Designing a nanobody against a Fundidesulfovibrio Hpt domain

The target is an Hpt domain-containing protein from Fundidesulfovibrio, possibly one domain of it: MGMTDAREDLAEAIREHFISALGLGESAARSLVGTSRVALRRSMTALGEAMNQGDRASTAFWAHNVKGNLLNTGLMELAGLALAIERAAEDASARLPMDTLDRLARELSRFLA

The starting nanobody, numbered sequentially along its chain, is: QVQLQESGGGLVQPGGSLRLSCAASGSTSGILVMGWYRQDPGKGRELVALIFSNGIIHYAGSVKGRFTISRDNAKNTVYLEMSSLKPEDTAVYYCNALTLLNFRSEEDFWGQGTQVTVSS

All structures here are computed, and every statement about binding comes from a prediction of the interface rather than a measurement.

The first mutant, R104K/E106V in the binder's CDR3, ranks higher than the starting design. Position 104 has no lasting contact with the target as either arginine or lysine. E106 lies against target M76, whereas valine only grazes it. Removing a charge beside a hydrophobic methionine may help, but the two mutations arrive together, so neither can take the credit. Both carry forward into the working design.

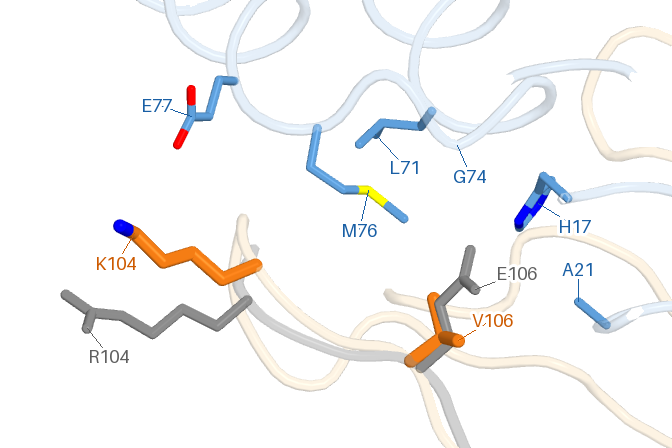
R104K/E106V near target H17, A21, L71 and M76, with old side chains gray, new ones orange and target residues blue. These views use one predicted model apiece and draw its polar contacts as dashes; a bond that most other predictions lack is treated as absent in the text.

S53H, in CDR2, comes out far behind in the prediction. The serine forms a hydrogen bond with target N72, and with histidine the complex can no longer be modelled reliably. A rigid ring may be unable to place a bonding atom where the small hydroxyl sits.

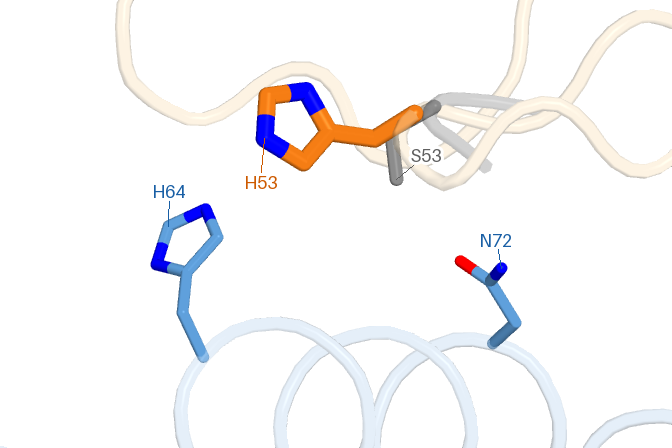
S53H with target H64 and N72.

At the same position, S53Y ranks lower than the working design. Tyrosine gives up the hydrogen bond to target N72 and makes one to target H64 instead. Its hydroxyl lies much farther from the backbone than serine's, and the new partner apparently does not make up for the old one. Serine stays.

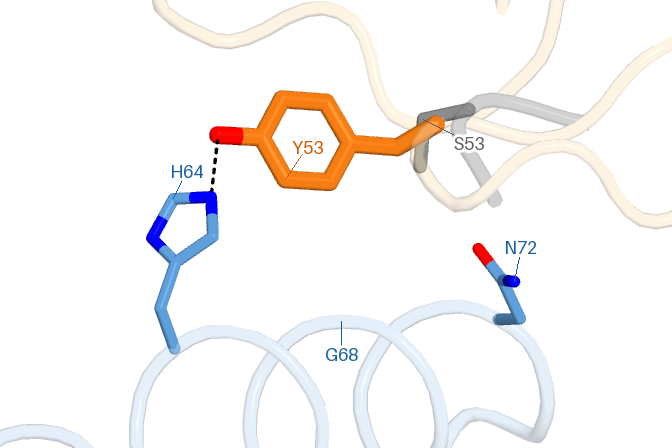
S53Y with target H64, G68 and N72.

For F52W, also in CDR2, the predicted effect is strongly negative. The phenylalanine nestles among target F18, L22, L32 and N72, a mostly hydrophobic group. Tryptophan leaves the binder's placement uncertain, perhaps because its double ring is too large for the space.

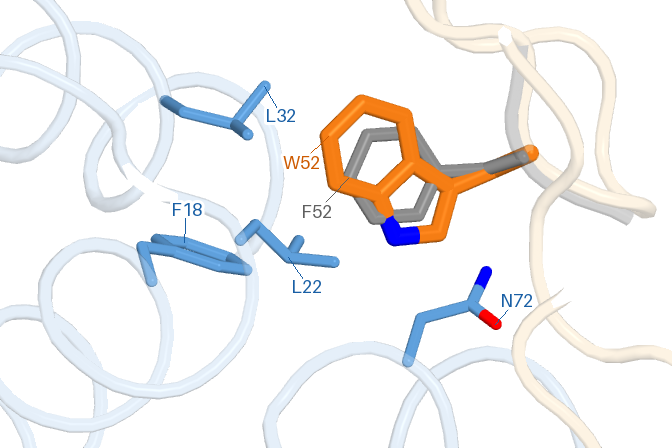
F52W with target F18, L22, L32 and N72.

F52I ranks far lower, with no dependable model of the complex. Isoleucine is hydrophobic, but it is shorter than phenylalanine and branches near the backbone. It probably cannot span the target surface from F18 to N72 as the flat ring does.

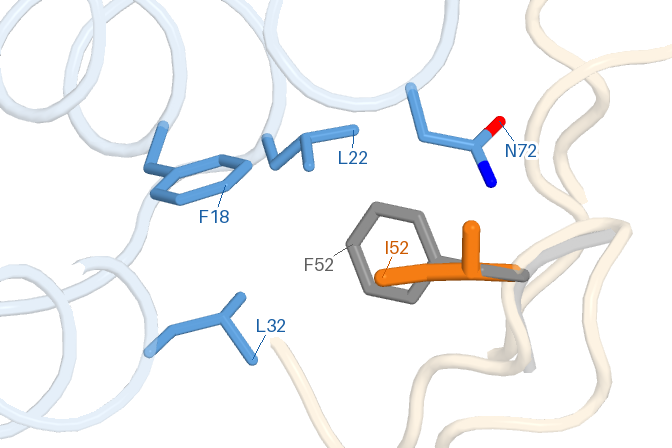
F52I, laid onto the earlier design's pose, with target F18, L22, L32 and N72.

The mutant F52H also falls far behind, and its position on the target is unresolved. Histidine keeps a flat aromatic ring, but a smaller and more polar one. Its nitrogens need hydrogen-bond partners that the side chains of target F18, L22 and L32 cannot offer, which suggests that aromaticity alone is insufficient.

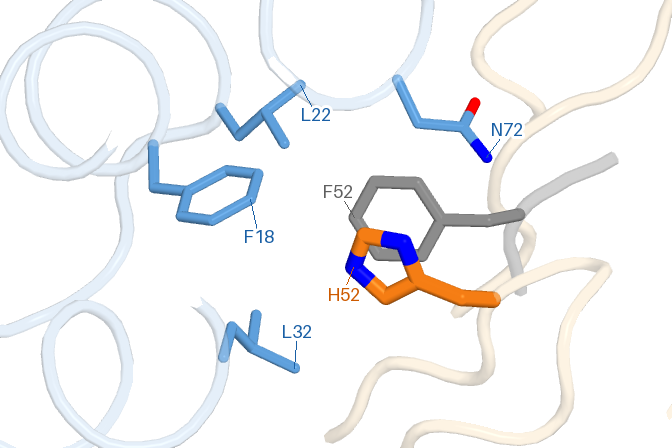
F52H with target F18, L22, L32 and N72.

V106I, in CDR3, has a negative predicted effect. The extra carbon turns a glancing touch on target M76 into firm packing, but binder L100 loses its own contact with that methionine. The two binder side chains may be competing for one surface, so that a local gain costs something nearby. The working design keeps valine.

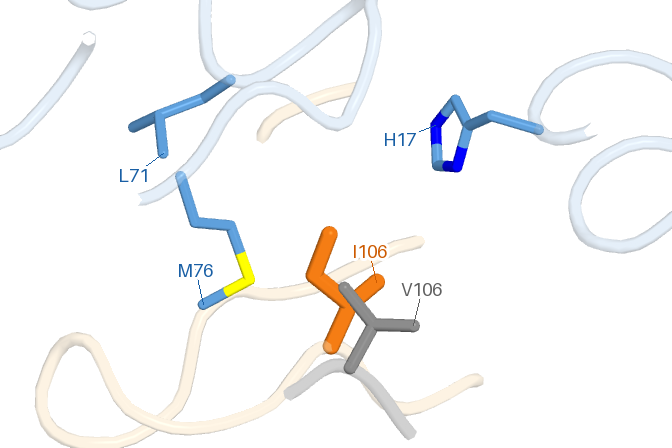
V106I with target H17, L71 and M76.

With L100V, in the same loop, the design comes out ahead in the prediction. Valine rests against target L71 and M76 just as leucine does, while over in CDR2, binder N54 loses its hydrogen bond to target N72. These contacts do not explain the gain, although they show that a shorter hydrophobic side chain can reach both partners. L100V joins the working design.

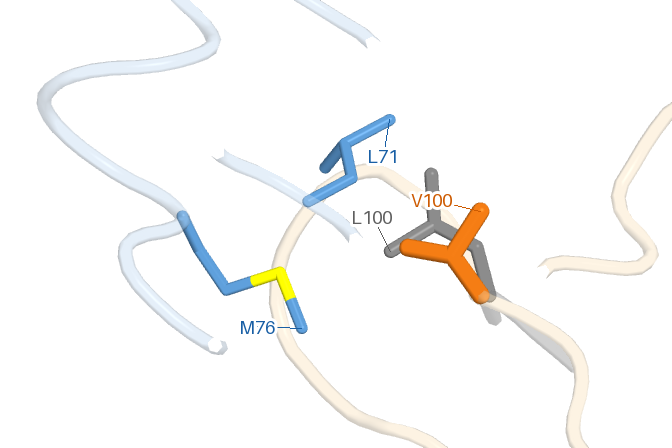
L100V with target L71 and M76.

F103V ranks far below the updated working design. This CDR3 phenylalanine covers a broad helical patch made of target K67, L71, A79, G80 and L83. Valine only brushes target M76, E77 and L83, and binder V100 loses its hold on M76 as well. Small residues such as alanine and glycine leave room on a helix for a large ring to lie flat, and valine is probably too short to fill that room.

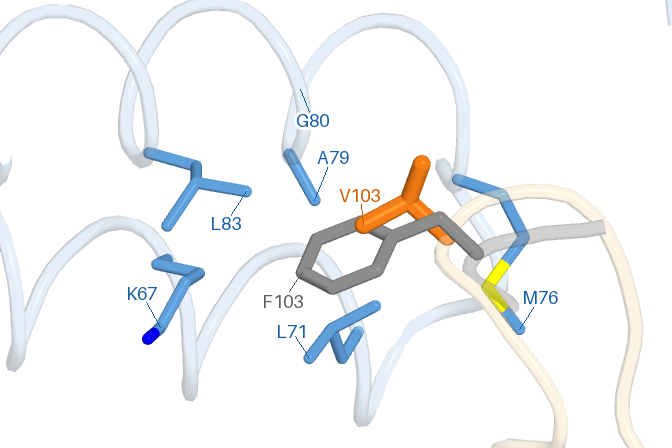
F103V with target K67, L71, M76, A79, G80 and L83.

The double mutant I56Q/S105Y has a strongly negative predicted effect. In the working design, I56 of CDR2 leans on target T35, and S105 of CDR3 just skims target M76. The mutant yields no trustworthy arrangement of the two proteins. A polar glutamine could spoil the first contact, or a bulky tyrosine could crowd the second, and this pair cannot tell us which.

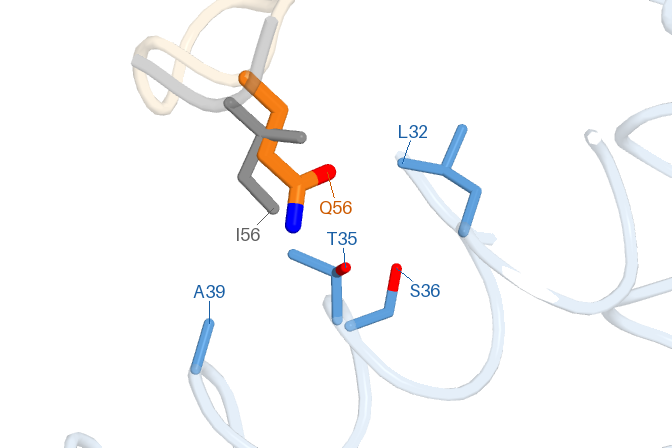
I56Q with target L32, T35, S36 and A39.

F52T comes out far behind, without a reliable model of the bound state. Threonine is both small and polar, so it is unlikely to replace the ring's contacts with target F18, L22, L32 and N72. Taken with tryptophan, isoleucine and histidine, it suggests that this site selects for size, shape and hydrophobicity together.

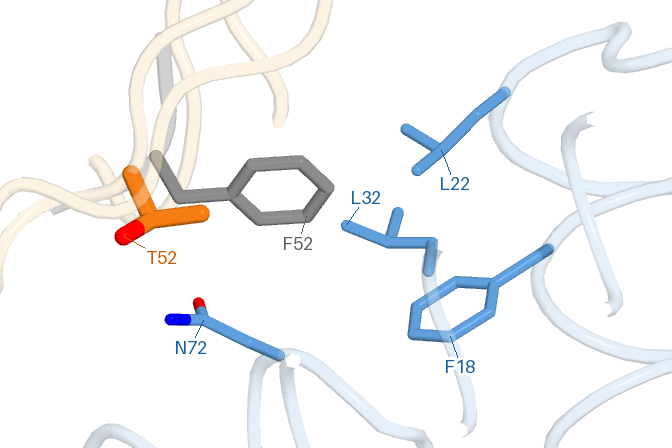
F52T with target F18, L22, L32 and N72.

In the binder's CDR1, L32N ranks lower. The leucine sits against target L71, and asparagine trades that contact for a hydrogen bond to target N72. Binder Y37, in the framework, also gains packing against target L22. The leucine pairing seems to be worth more than both additions, plausibly because a polar group must shed water before it can bond at an interface.

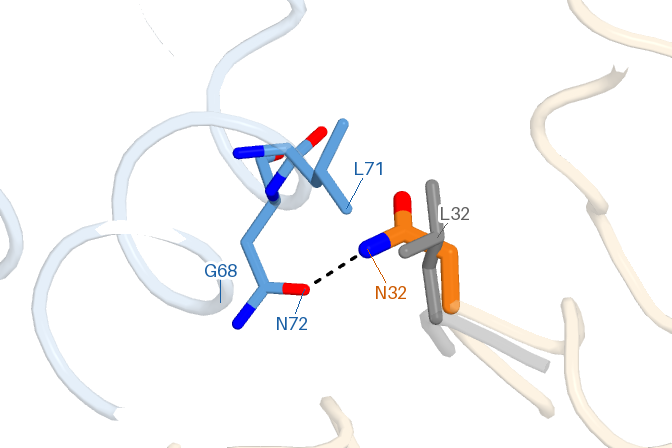
Binder L32N with target G68, L71 and N72.

Back in CDR2, the predicted effect of S53L is negative. Leucine has no side-chain group that can hydrogen bond to target N72, and it finds no other stable contact. Like tyrosine, it appears to pay for abandoning the serine's partner. Why histidine fares much worse than either is not clear from the contacts.

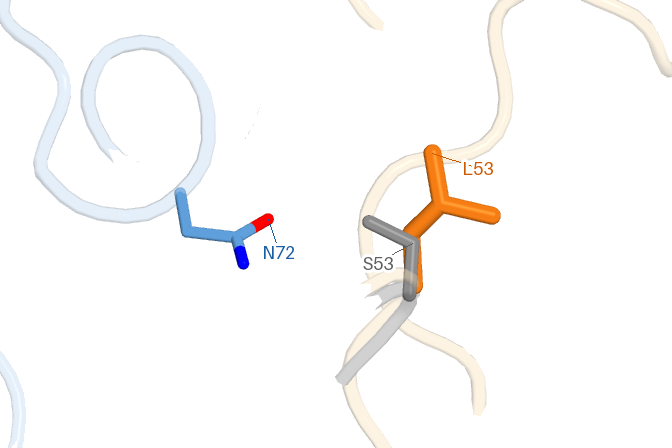
S53L with target N72.

G30S/L32A, both in CDR1, comes out behind the working design. Binder position 30 has no persistent target contact before or after. Alanine at 32 only skirts target L71 and N72, where leucine presses against L71, and binder N54 regains its hydrogen bond to N72. Weaker packing on L71 would agree with the L32N result, but a contribution from G30S cannot be excluded.

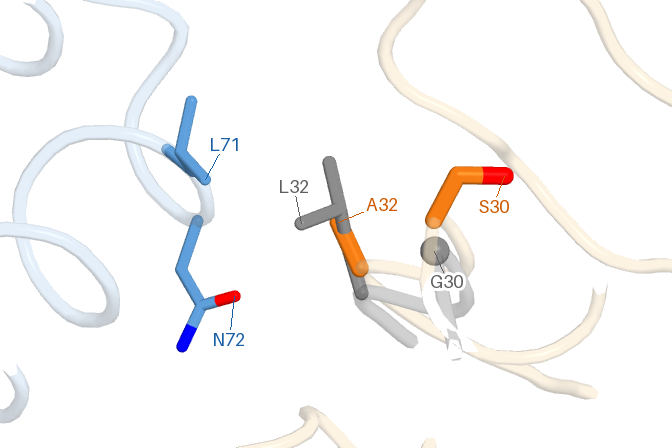
Binder G30S/L32A with target L71 and N72.

The pair V33F/V106L ranks far lower. Beforehand, V33 of CDR1 sits against target L22, and V106 lightly touches target H17 and M76. Both mutations add bulk, and the model no longer settles on a credible complex. Crowding is a reasonable guess, consistent with V106I, but either position could be responsible.

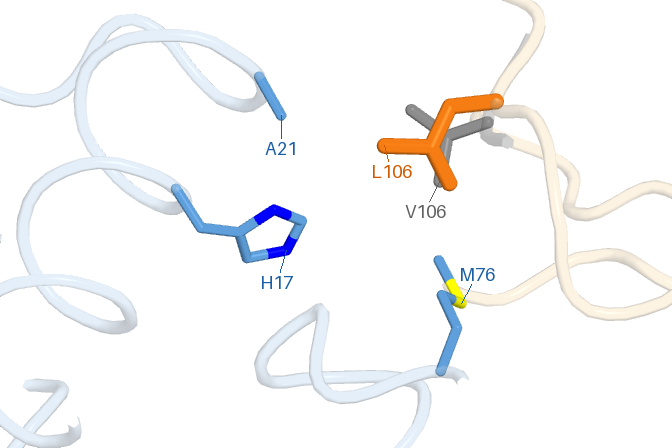
V106L with target H17, A21 and M76.

F52Y/S105D is far behind in the prediction, and its binding geometry is uncertain. Tyrosine adds a hydroxyl to the ring that contacts target F18, L22, L32 and N72, while aspartate puts a charge where serine grazes target M76. The sensitivity of position 52 makes tyrosine a suspect, though neither mutation is tested alone.

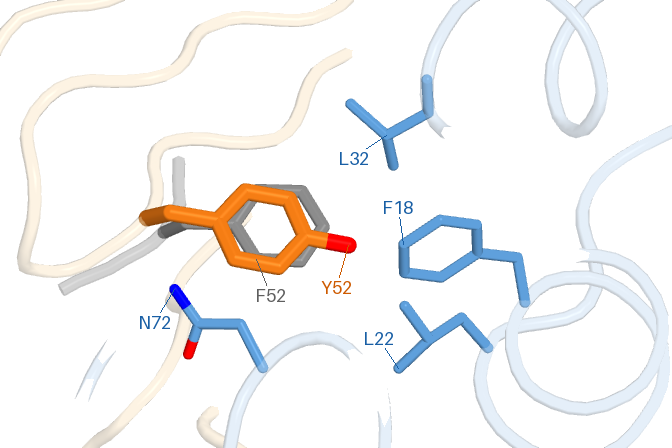
F52Y with target F18, L22, L32 and N72.

For D108N, in CDR3, the predicted effect is positive. Aspartate makes only a marginal contact with target A21, whereas asparagine forms a hydrogen bond to its backbone. An amide can donate a hydrogen to a backbone carbonyl, which a charged carboxylate cannot, and this is a likely source of the gain. The surroundings shift too: binder L98 now meets target A21 and L22, and binder H58 meets target L32, while binder V100 loses target L71. D108N is carried forward.

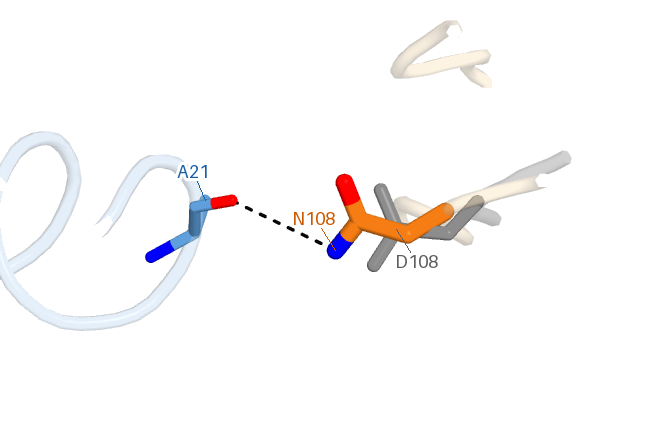
D108N with target A21.

S53N ranks about level with this working design. Asparagine preserves the hydrogen bond to target N72, which tyrosine and leucine both lose. A compact polar side chain that reaches N72 therefore seems to be what the position needs. With no predicted advantage to the change, serine is retained.

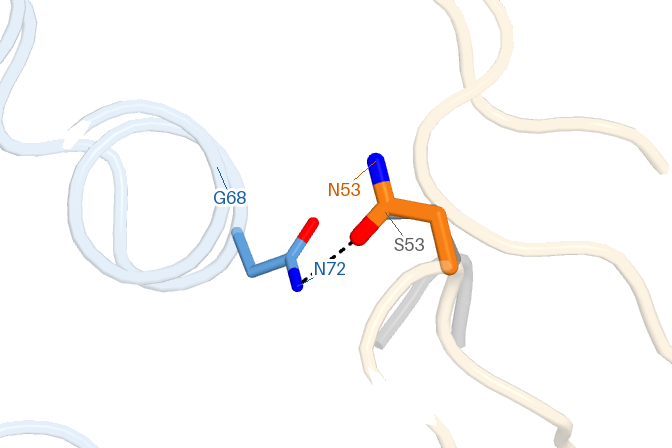
S53N with target G68 and N72.

The best design overall carries L100V/R104K/E106V/D108N, all in CDR3. It ranks far higher than the starting nanobody, and its interface is predicted with confidence.

Its sequence is: QVQLQESGGGLVQPGGSLRLSCAASGSTSGILVMGWYRQDPGKGRELVALIFSNGIIHYAGSVKGRFTISRDNAKNTVYLEMSSLKPEDTAVYYCNALTVLNFKSVENFWGQGTQVTVSS

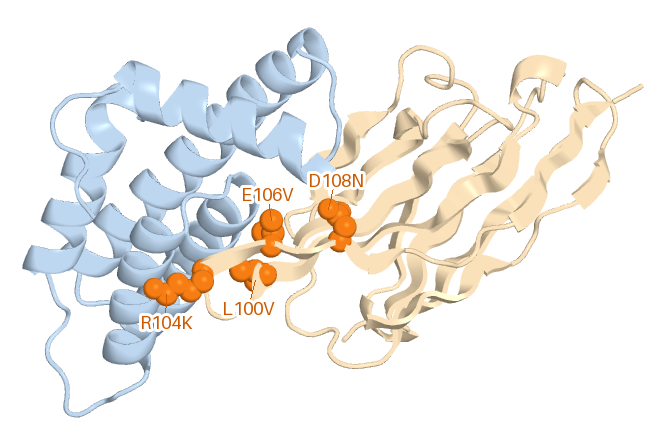
The whole final complex, with the target pale blue, the binder pale orange and the side chains that differ from the start shown as orange spheres.

For this target, the predictions favor a binder with two phenylalanines as anchors. Binder F52 fits among target F18, L22, L32 and N72, and every replacement tried ranks far lower. Binder F103 covers target K67, L71, A79, G80 and L83, where valine is a poor substitute. Around them, the favored side chains are aliphatic and modest in size: leucine at binder 32 against target L71, valine at 100 against M76, and valine at 106, which lies against H17 in the final model. Binder V33, L50 and L98 gather on target L22, binder L47 meets L24, binder I56 meets T35, and binder H58 meets A28 and L32, though none of these binder positions is tested in isolation.

The predictions also favor compact, neutral polar groups with specific partners: serine or asparagine at binder 53 for target N72, and asparagine at 108 for the backbone of target A21. The final model keeps further hydrogen bonds from binder N54 to target N69 and from binder Y37 to the backbone of target L22. The changes to avoid, by these predictions, are replacing either anchor ring, putting a ring or a purely hydrophobic side chain at 53, enlarging valine 106, and trading the leucine at binder 32 for a polar contact.